A nanobody against a lipocalin-like protein from Tenacibaculum

A surface that mixes hydrocarbon with charge poses a double problem: a binder must cover the nonpolar groups while compensating any polar ones that it deprives of water. The site studied here, on a lipocalin-like domain-containing protein from Tenacibaculum, presented methionines and aromatic rings on its strands, with acidic and other polar residues nearby.

The target sequence was: MKRVIILLFLMLGTTSLSYSQELKTLVSGKWFVDSMKIGDEKFEFSDGKNWLELSPDGRYQVMMSNKEESGTWKLIAGAKELEFDNESFEENLKIEKITETMLLVSARNKETIYTMWLKK

The starting nanobody was: QVQLQESGGGLEQPGGSLRLSCATSGVSFSYAAIGWYRQAPGKQRELVATFILNFITKYADFVEGRFTISRDNAKNTVYLQMNGLRPEDTAVYYCHALFAPAGEEELKDYWGQGTQVTVSS

All structures and binding outcomes were computed, and none was measured. Residues are numbered sequentially along each chain, without an antibody numbering scheme. Each round made replacements in the current lead, the best binder to that point.

The first round combined Ile56Phe in CDR2 with Leu98His in CDR3. Ile56 had rested against target Met36, Phe45 and Met64, and Leu98 against target Ile38 and Glu41. Next to the starting design, the variant was predicted to bind worse and was dropped. Phe56 additionally reached target Val33, Asn50 and Met116, and His98 hydrogen-bonded to the target's Ile38 backbone. However, binder Leu53 lost target Asn109 and Thr112, suggesting that the new contacts came at a neighbour's expense.

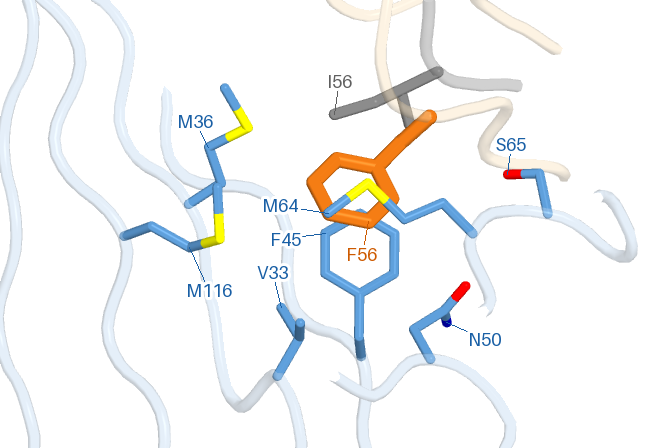
Ile56Phe is shown with the old side chain gray, the new one orange, and target residues, including Met36, Phe45 and Met64, blue. Each close-up shows one of several predicted models, with close polar atoms joined by dashes; some don't hold up in repeat predictions, and the text doesn't count them.

The second round paired Ser30Asn in CDR1 with Ile56Leu. Ser30 had only grazed target Lys110, while Ile56 lay on target Met36, Phe45 and Met64. Predicted affinity was higher, and this variant became the current lead. Asn30 settled against Lys110, and Leu56 added target Asn50 to the existing contacts. Leucine's different branching may have suited this patch, although neither replacement was tested alone.

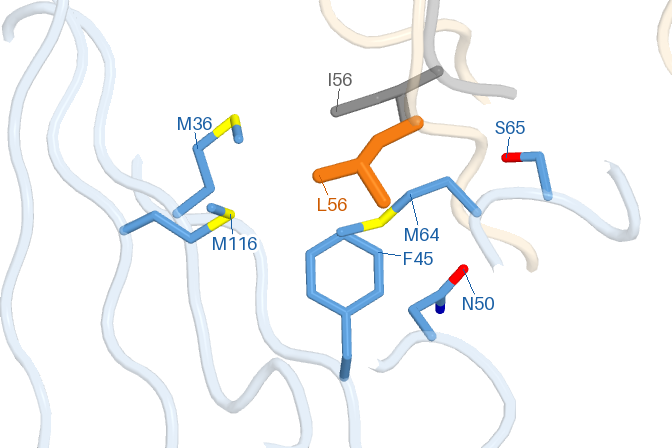
Ile56Leu is shown among target Met36, Phe45, Asn50 and Met64.

The third round made Thr50Ile, Ile52Leu, Leu53Val and Phe55Asn in CDR2. Thr50 and Ile52 had touched target Phe43; Leu53, target Ile38, Asn109, Thr112 and Tyr114; and Phe55, target Met36 and Tyr114. Together the replacements weakened modelled binding and were discarded. The binder shifted, Val53 exchanged Ile38 for Met36, and Asn55 hydrogen-bonded to target Ser88. That polar bond may have been poor compensation for losing an aromatic ring.

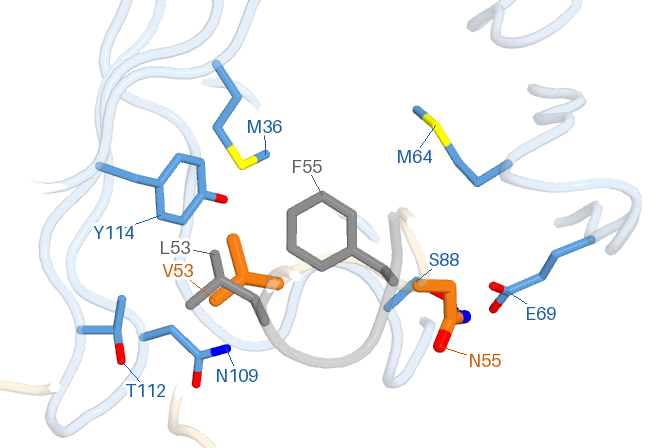
Leu53Val and Phe55Asn are shown with target Met36, Ser88, Asn109 and Tyr114.

The fourth round tried Thr57Ile in CDR2 and Ala100Arg in CDR3. Thr57 had hydrogen-bonded to target Ser65 through both backbone and side chain, whereas Ala100 had no steady partner. The variant came out ahead in the predictions and became the current lead. Ile57 kept the backbone bond and lay against Ser65, while Arg100 hydrogen-bonded to the backbone of target Glu111. The threonine hydroxyl thus seemed dispensable, and arginine's reach may have helped.

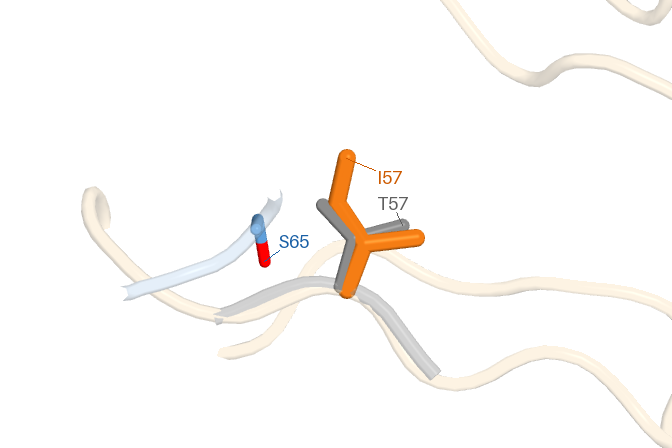
Thr57Ile is shown beside target Ser65.

The fifth round introduced Asn54Asp in CDR2 and Leu98Tyr. Asn54 had hydrogen-bonded to target Asn109, and Leu98 had touched target Ile38 and Glu41. The variant was predicted to bind about as well as the current lead, which stayed. Asp54 added a salt bridge to target Lys110, and Tyr98 hydrogen-bonded to the target backbone at Ile38 and Asp40. The cost of stripping water from these groups perhaps offset the new bonds.

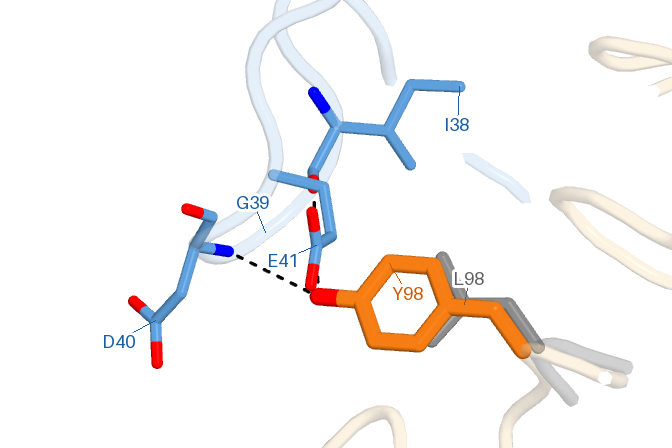
Leu98Tyr is shown with target Ile38, Gly39, Asp40 and Glu41.

The sixth round made Ile52Tyr and Lys58Arg in CDR2. Ile52 had sat among target Met36, Phe43 and Phe45, while Lys58 lay along target Glu44 and Phe45 and hydrogen-bonded to the Glu44 backbone. Computed affinity was far lower, and the pair was rejected. No reliable binding arrangement emerged, so crowding by the tyrosine remained only a conjecture.

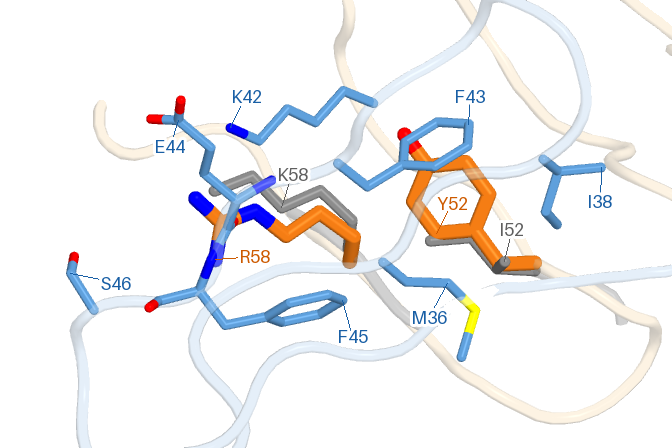
Ile52Tyr and Lys58Arg are laid onto the earlier pose, near target Met36, Phe43, Glu44 and Phe45.

The seventh round combined Ile52Leu and Leu56Tyr, whose original side chains shared target Met36 and Phe45. The replacements made predicted binding far worse and were not kept. Both positions lost Phe45, and binder Phe55 lost target Met36 and Tyr114. As with phenylalanine earlier, a ring at position 56 may have fitted poorly, though Leu52 could also have contributed.

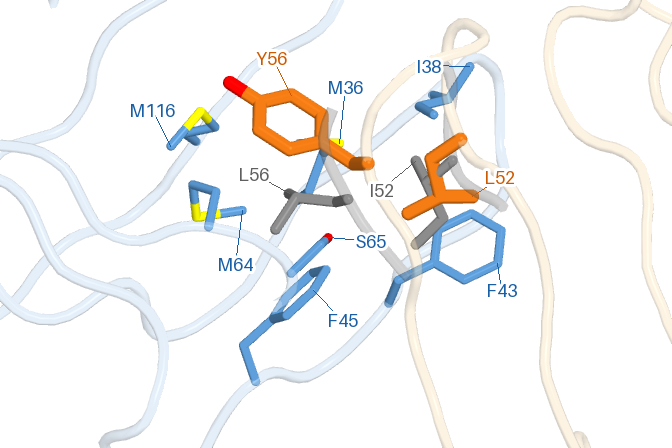
Leu56Tyr and Ile52Leu are shown with target Met36, Phe43, Phe45 and Met64.

The eighth round brought together Ile52Gln, Leu53Gly, Asn54Asp and Asp109Asn. Ile52 had touched target Met36, Phe43 and Phe45, Leu53 and Asn54 had met target Asn109, and the binder's Asp109, in CDR3, lay near the like charge of target Glu41. The variant fell far behind in the predictions and was abandoned. It could not be placed with confidence, but removing nonpolar surface at positions 52 and 53 was a plausible cause.

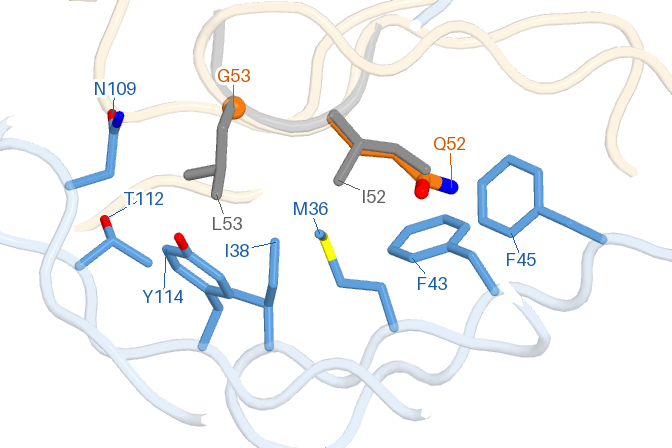
Leu53Gly and Ile52Gln are laid onto the earlier pose, near target Met36, Phe43, Asn109 and Tyr114.

The ninth round made Asn54Asp, Leu98Tyr, Phe99Leu and Asp109His. Asn54 had bonded to target Asn109, Leu98 and Asp109 had adjoined target Glu41, and Phe99 had no lasting contact. The variant was predicted to bind better than the current lead and succeeded it. Asp54 formed its salt bridge with target Lys110, while Tyr98 and His109 each hydrogen-bonded to target Asp40 and leaned on Glu41. Since Asn54Asp with Leu98Tyr had been neutral, the gain apparently required one or both of the other replacements. Relief of charge repulsion at binder position 109 seemed the likelier reason, because Leu99 also lacked a steady partner.

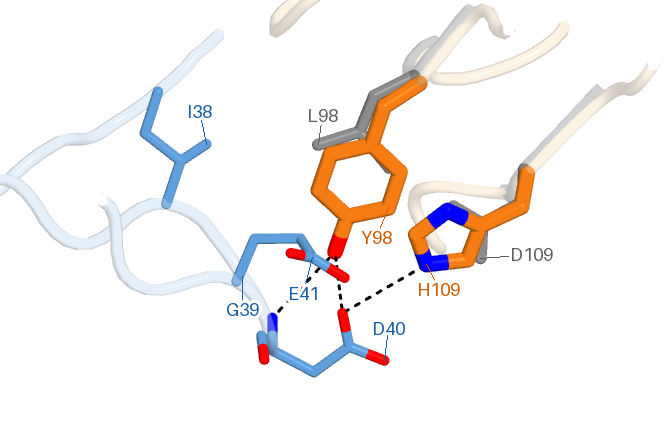
Leu98Tyr and Asp109His are shown beside target Asp40 and Glu41.

The tenth round tried Asn30Pro and Phe55His. Asn30 had touched target Lys110, and Phe55 had covered target Met36, Met64 and Tyr114. Expected affinity was lower, and the current lead stood. Pro30 retained Lys110, but His55 merely brushed target Ser65 and Asn109, suggesting that the smaller, more polar ring could not hold the methionine surface.

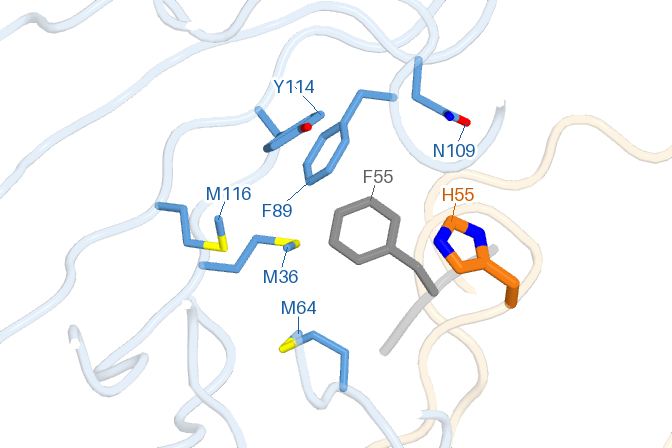
Phe55His is shown with target Met36, Met64, Asn109 and Tyr114.

The eleventh round paired Ile52Tyr with Tyr98Thr. Ile52 had contacted target Met36, Phe43 and Phe45, and Tyr98 target Asp40 and Glu41. The pair greatly weakened modelled binding and was discarded. Tyr52 lost Met36, and Thr98 scarcely reached Glu41. One side chain was probably too bulky and the other too short.

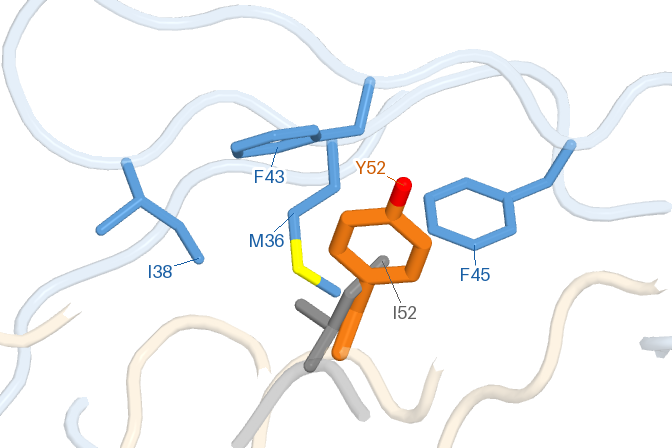
Ile52Tyr is shown among target Met36, Ile38, Phe43 and Phe45.

The twelfth round made Ile52Met and Lys58Tyr. Both old residues had touched target Phe45, with Lys58 also bonding to the backbone of target Glu44. The variant was predicted to trail far behind the current lead, which remained. Met52 kept isoleucine's partners and added target Ile38, but Tyr58 lost the backbone bond. That loss, or methionine's greater flexibility, may have outweighed the wider contact.

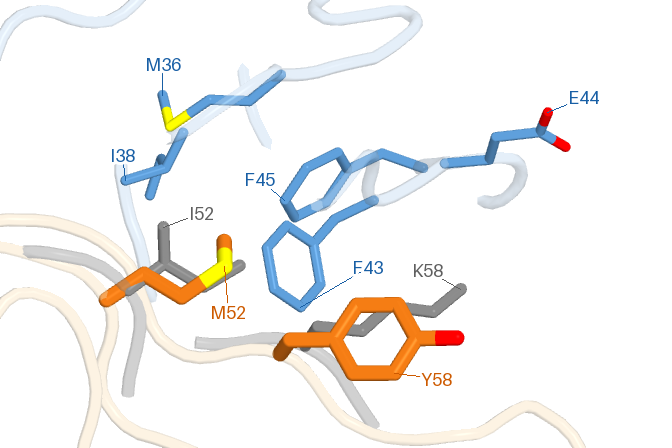
Ile52Met and Lys58Tyr are shown with target Met36, Phe43, Glu44 and Phe45.

The thirteenth round combined Ala33Leu in CDR1 with Ile52Val. Ala33 had grazed target Phe43, which Ile52 touched along with target Met36 and Phe45. The variant was predicted to bind about equally well and was not adopted. Val52 preserved those contacts, and Leu33 met target Glu41 and Phe43. Valine, branched at the beta carbon like isoleucine, seemed tolerable, although Leu33 could have masked a loss.

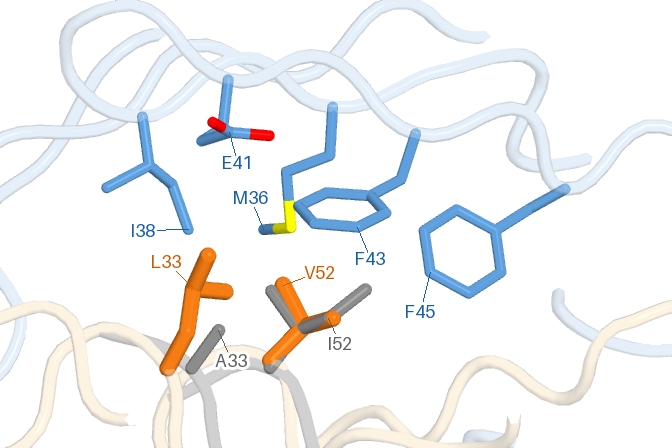
Ile52Val and Ala33Leu are shown with target Met36, Glu41, Phe43 and Phe45.

The fourteenth round tried Lys58Phe and Tyr98Lys, replacing the hydrogen-bond partners of target Glu44 and Asp40, respectively. Computed affinity was lower, and neither was kept. Lys98 formed salt bridges with target Asp40 and Glu41, while Phe58 left Glu44 and lay on target Phe43 and Phe45. Several binder contacts with target Ile38 also vanished. Complementary charge apparently did not repay these losses.

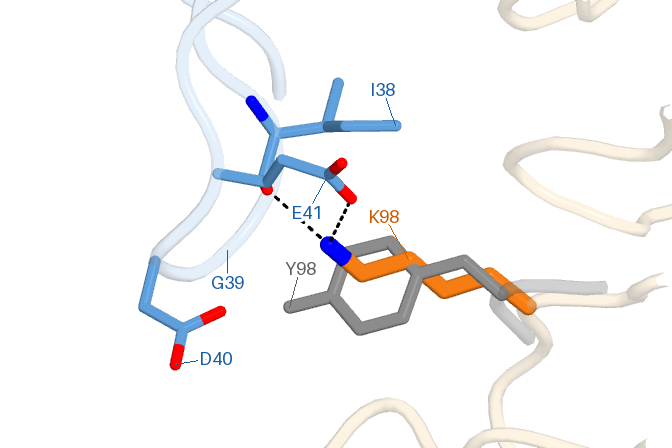
Tyr98Lys is shown beside target Ile38, Asp40 and Glu41.

The fifteenth round made Lys58Met and Tyr98Ile, again replacing the partners of target Glu44 and Asp40. Predicted binding worsened, leaving the current lead unchanged. Met58 touched target Phe43 and Phe45, and Ile98 only target Glu41. Neither side chain could donate the former hydrogen bonds, a likely reason for the decline.

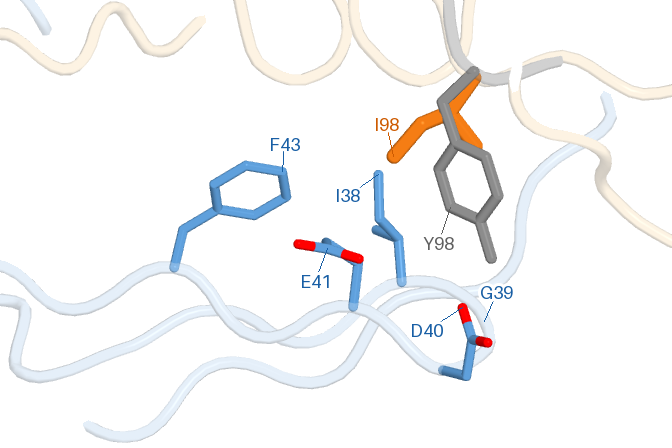
Tyr98Ile is shown with target Asp40, Glu41 and Phe43.

The sixteenth round paired Asp54Val with Phe55Trp. Asp54 had bonded to target Asn109 and Lys110, and Phe55 had covered target Met36, Met64 and Tyr114. The variant was expected to come out behind the current lead and was set aside. Val54 lost the polar bonds, while Trp55 gave up Met36 and gained a backbone hydrogen bond to target Ser65. Either loss could have been responsible.

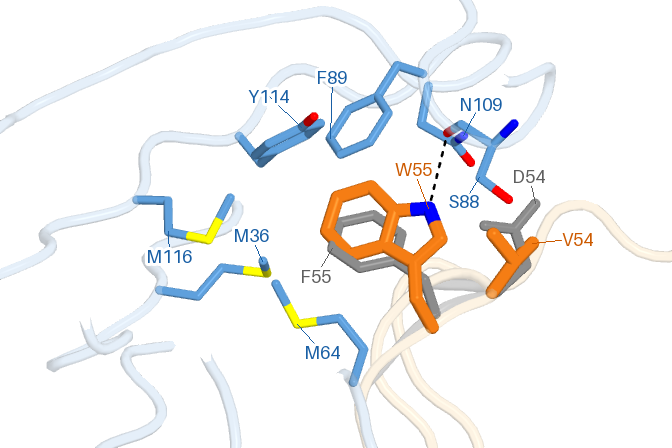
Phe55Trp and Asp54Val are shown with target Met36, Met64, Asn109 and Tyr114.

The best design overall came from the ninth round and carried Ser30Asn, Asn54Asp, Ile56Leu, Thr57Ile, Leu98Tyr, Phe99Leu, Ala100Arg and Asp109His. It was predicted to bind far better than the start, with a confidently modelled interface.

Its sequence was: QVQLQESGGGLEQPGGSLRLSCATSGVSFNYAAIGWYRQAPGKQRELVATFILDFLIKYADFVEGRFTISRDNAKNTVYLQMNGLRPEDTAVYYCHAYLRPAGEEELKHYWGQGTQVTVSS

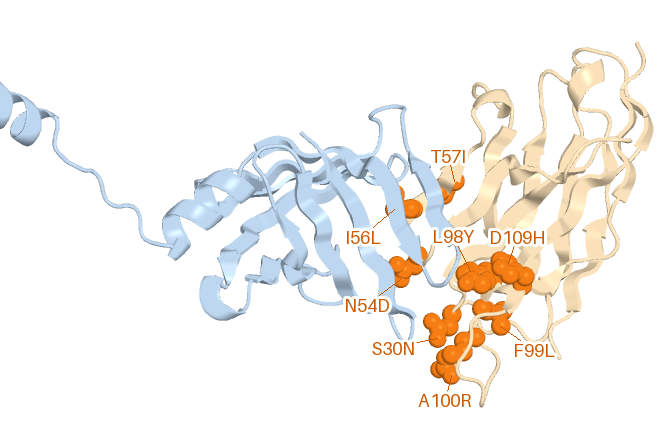
The final complex is shown with the target pale blue, the binder pale orange, and side chains differing from the start as orange spheres.

The predictions favored a closely fitted, nonpolar CDR2 over target Met36, Phe43, Phe45, Met64 and Tyr114. In the binder, this meant a beta-branched hydrocarbon at 52, leucines at 53 and 56, and phenylalanine at 55. Around that core they favored polar links from binder Lys58 to the target's Glu44 backbone, from the backbone at 57 to target Ser65, and from Asp54 to target Asn109 and Lys110. In CDR3 they favored Tyr98 and His109 against target Asp40 and Glu41, with Arg100 forming a salt bridge to target Glu111.

Because replacements always came in groups, each preference remained an inference. On that evidence, the things to avoid in the binder were bulky or flexible residues at 52, shrinking 53, polar residues at 55, rings at 56, loss of the hydrogen bonds at 58 and 98, and a negative charge at 109 facing the target's acidic edge.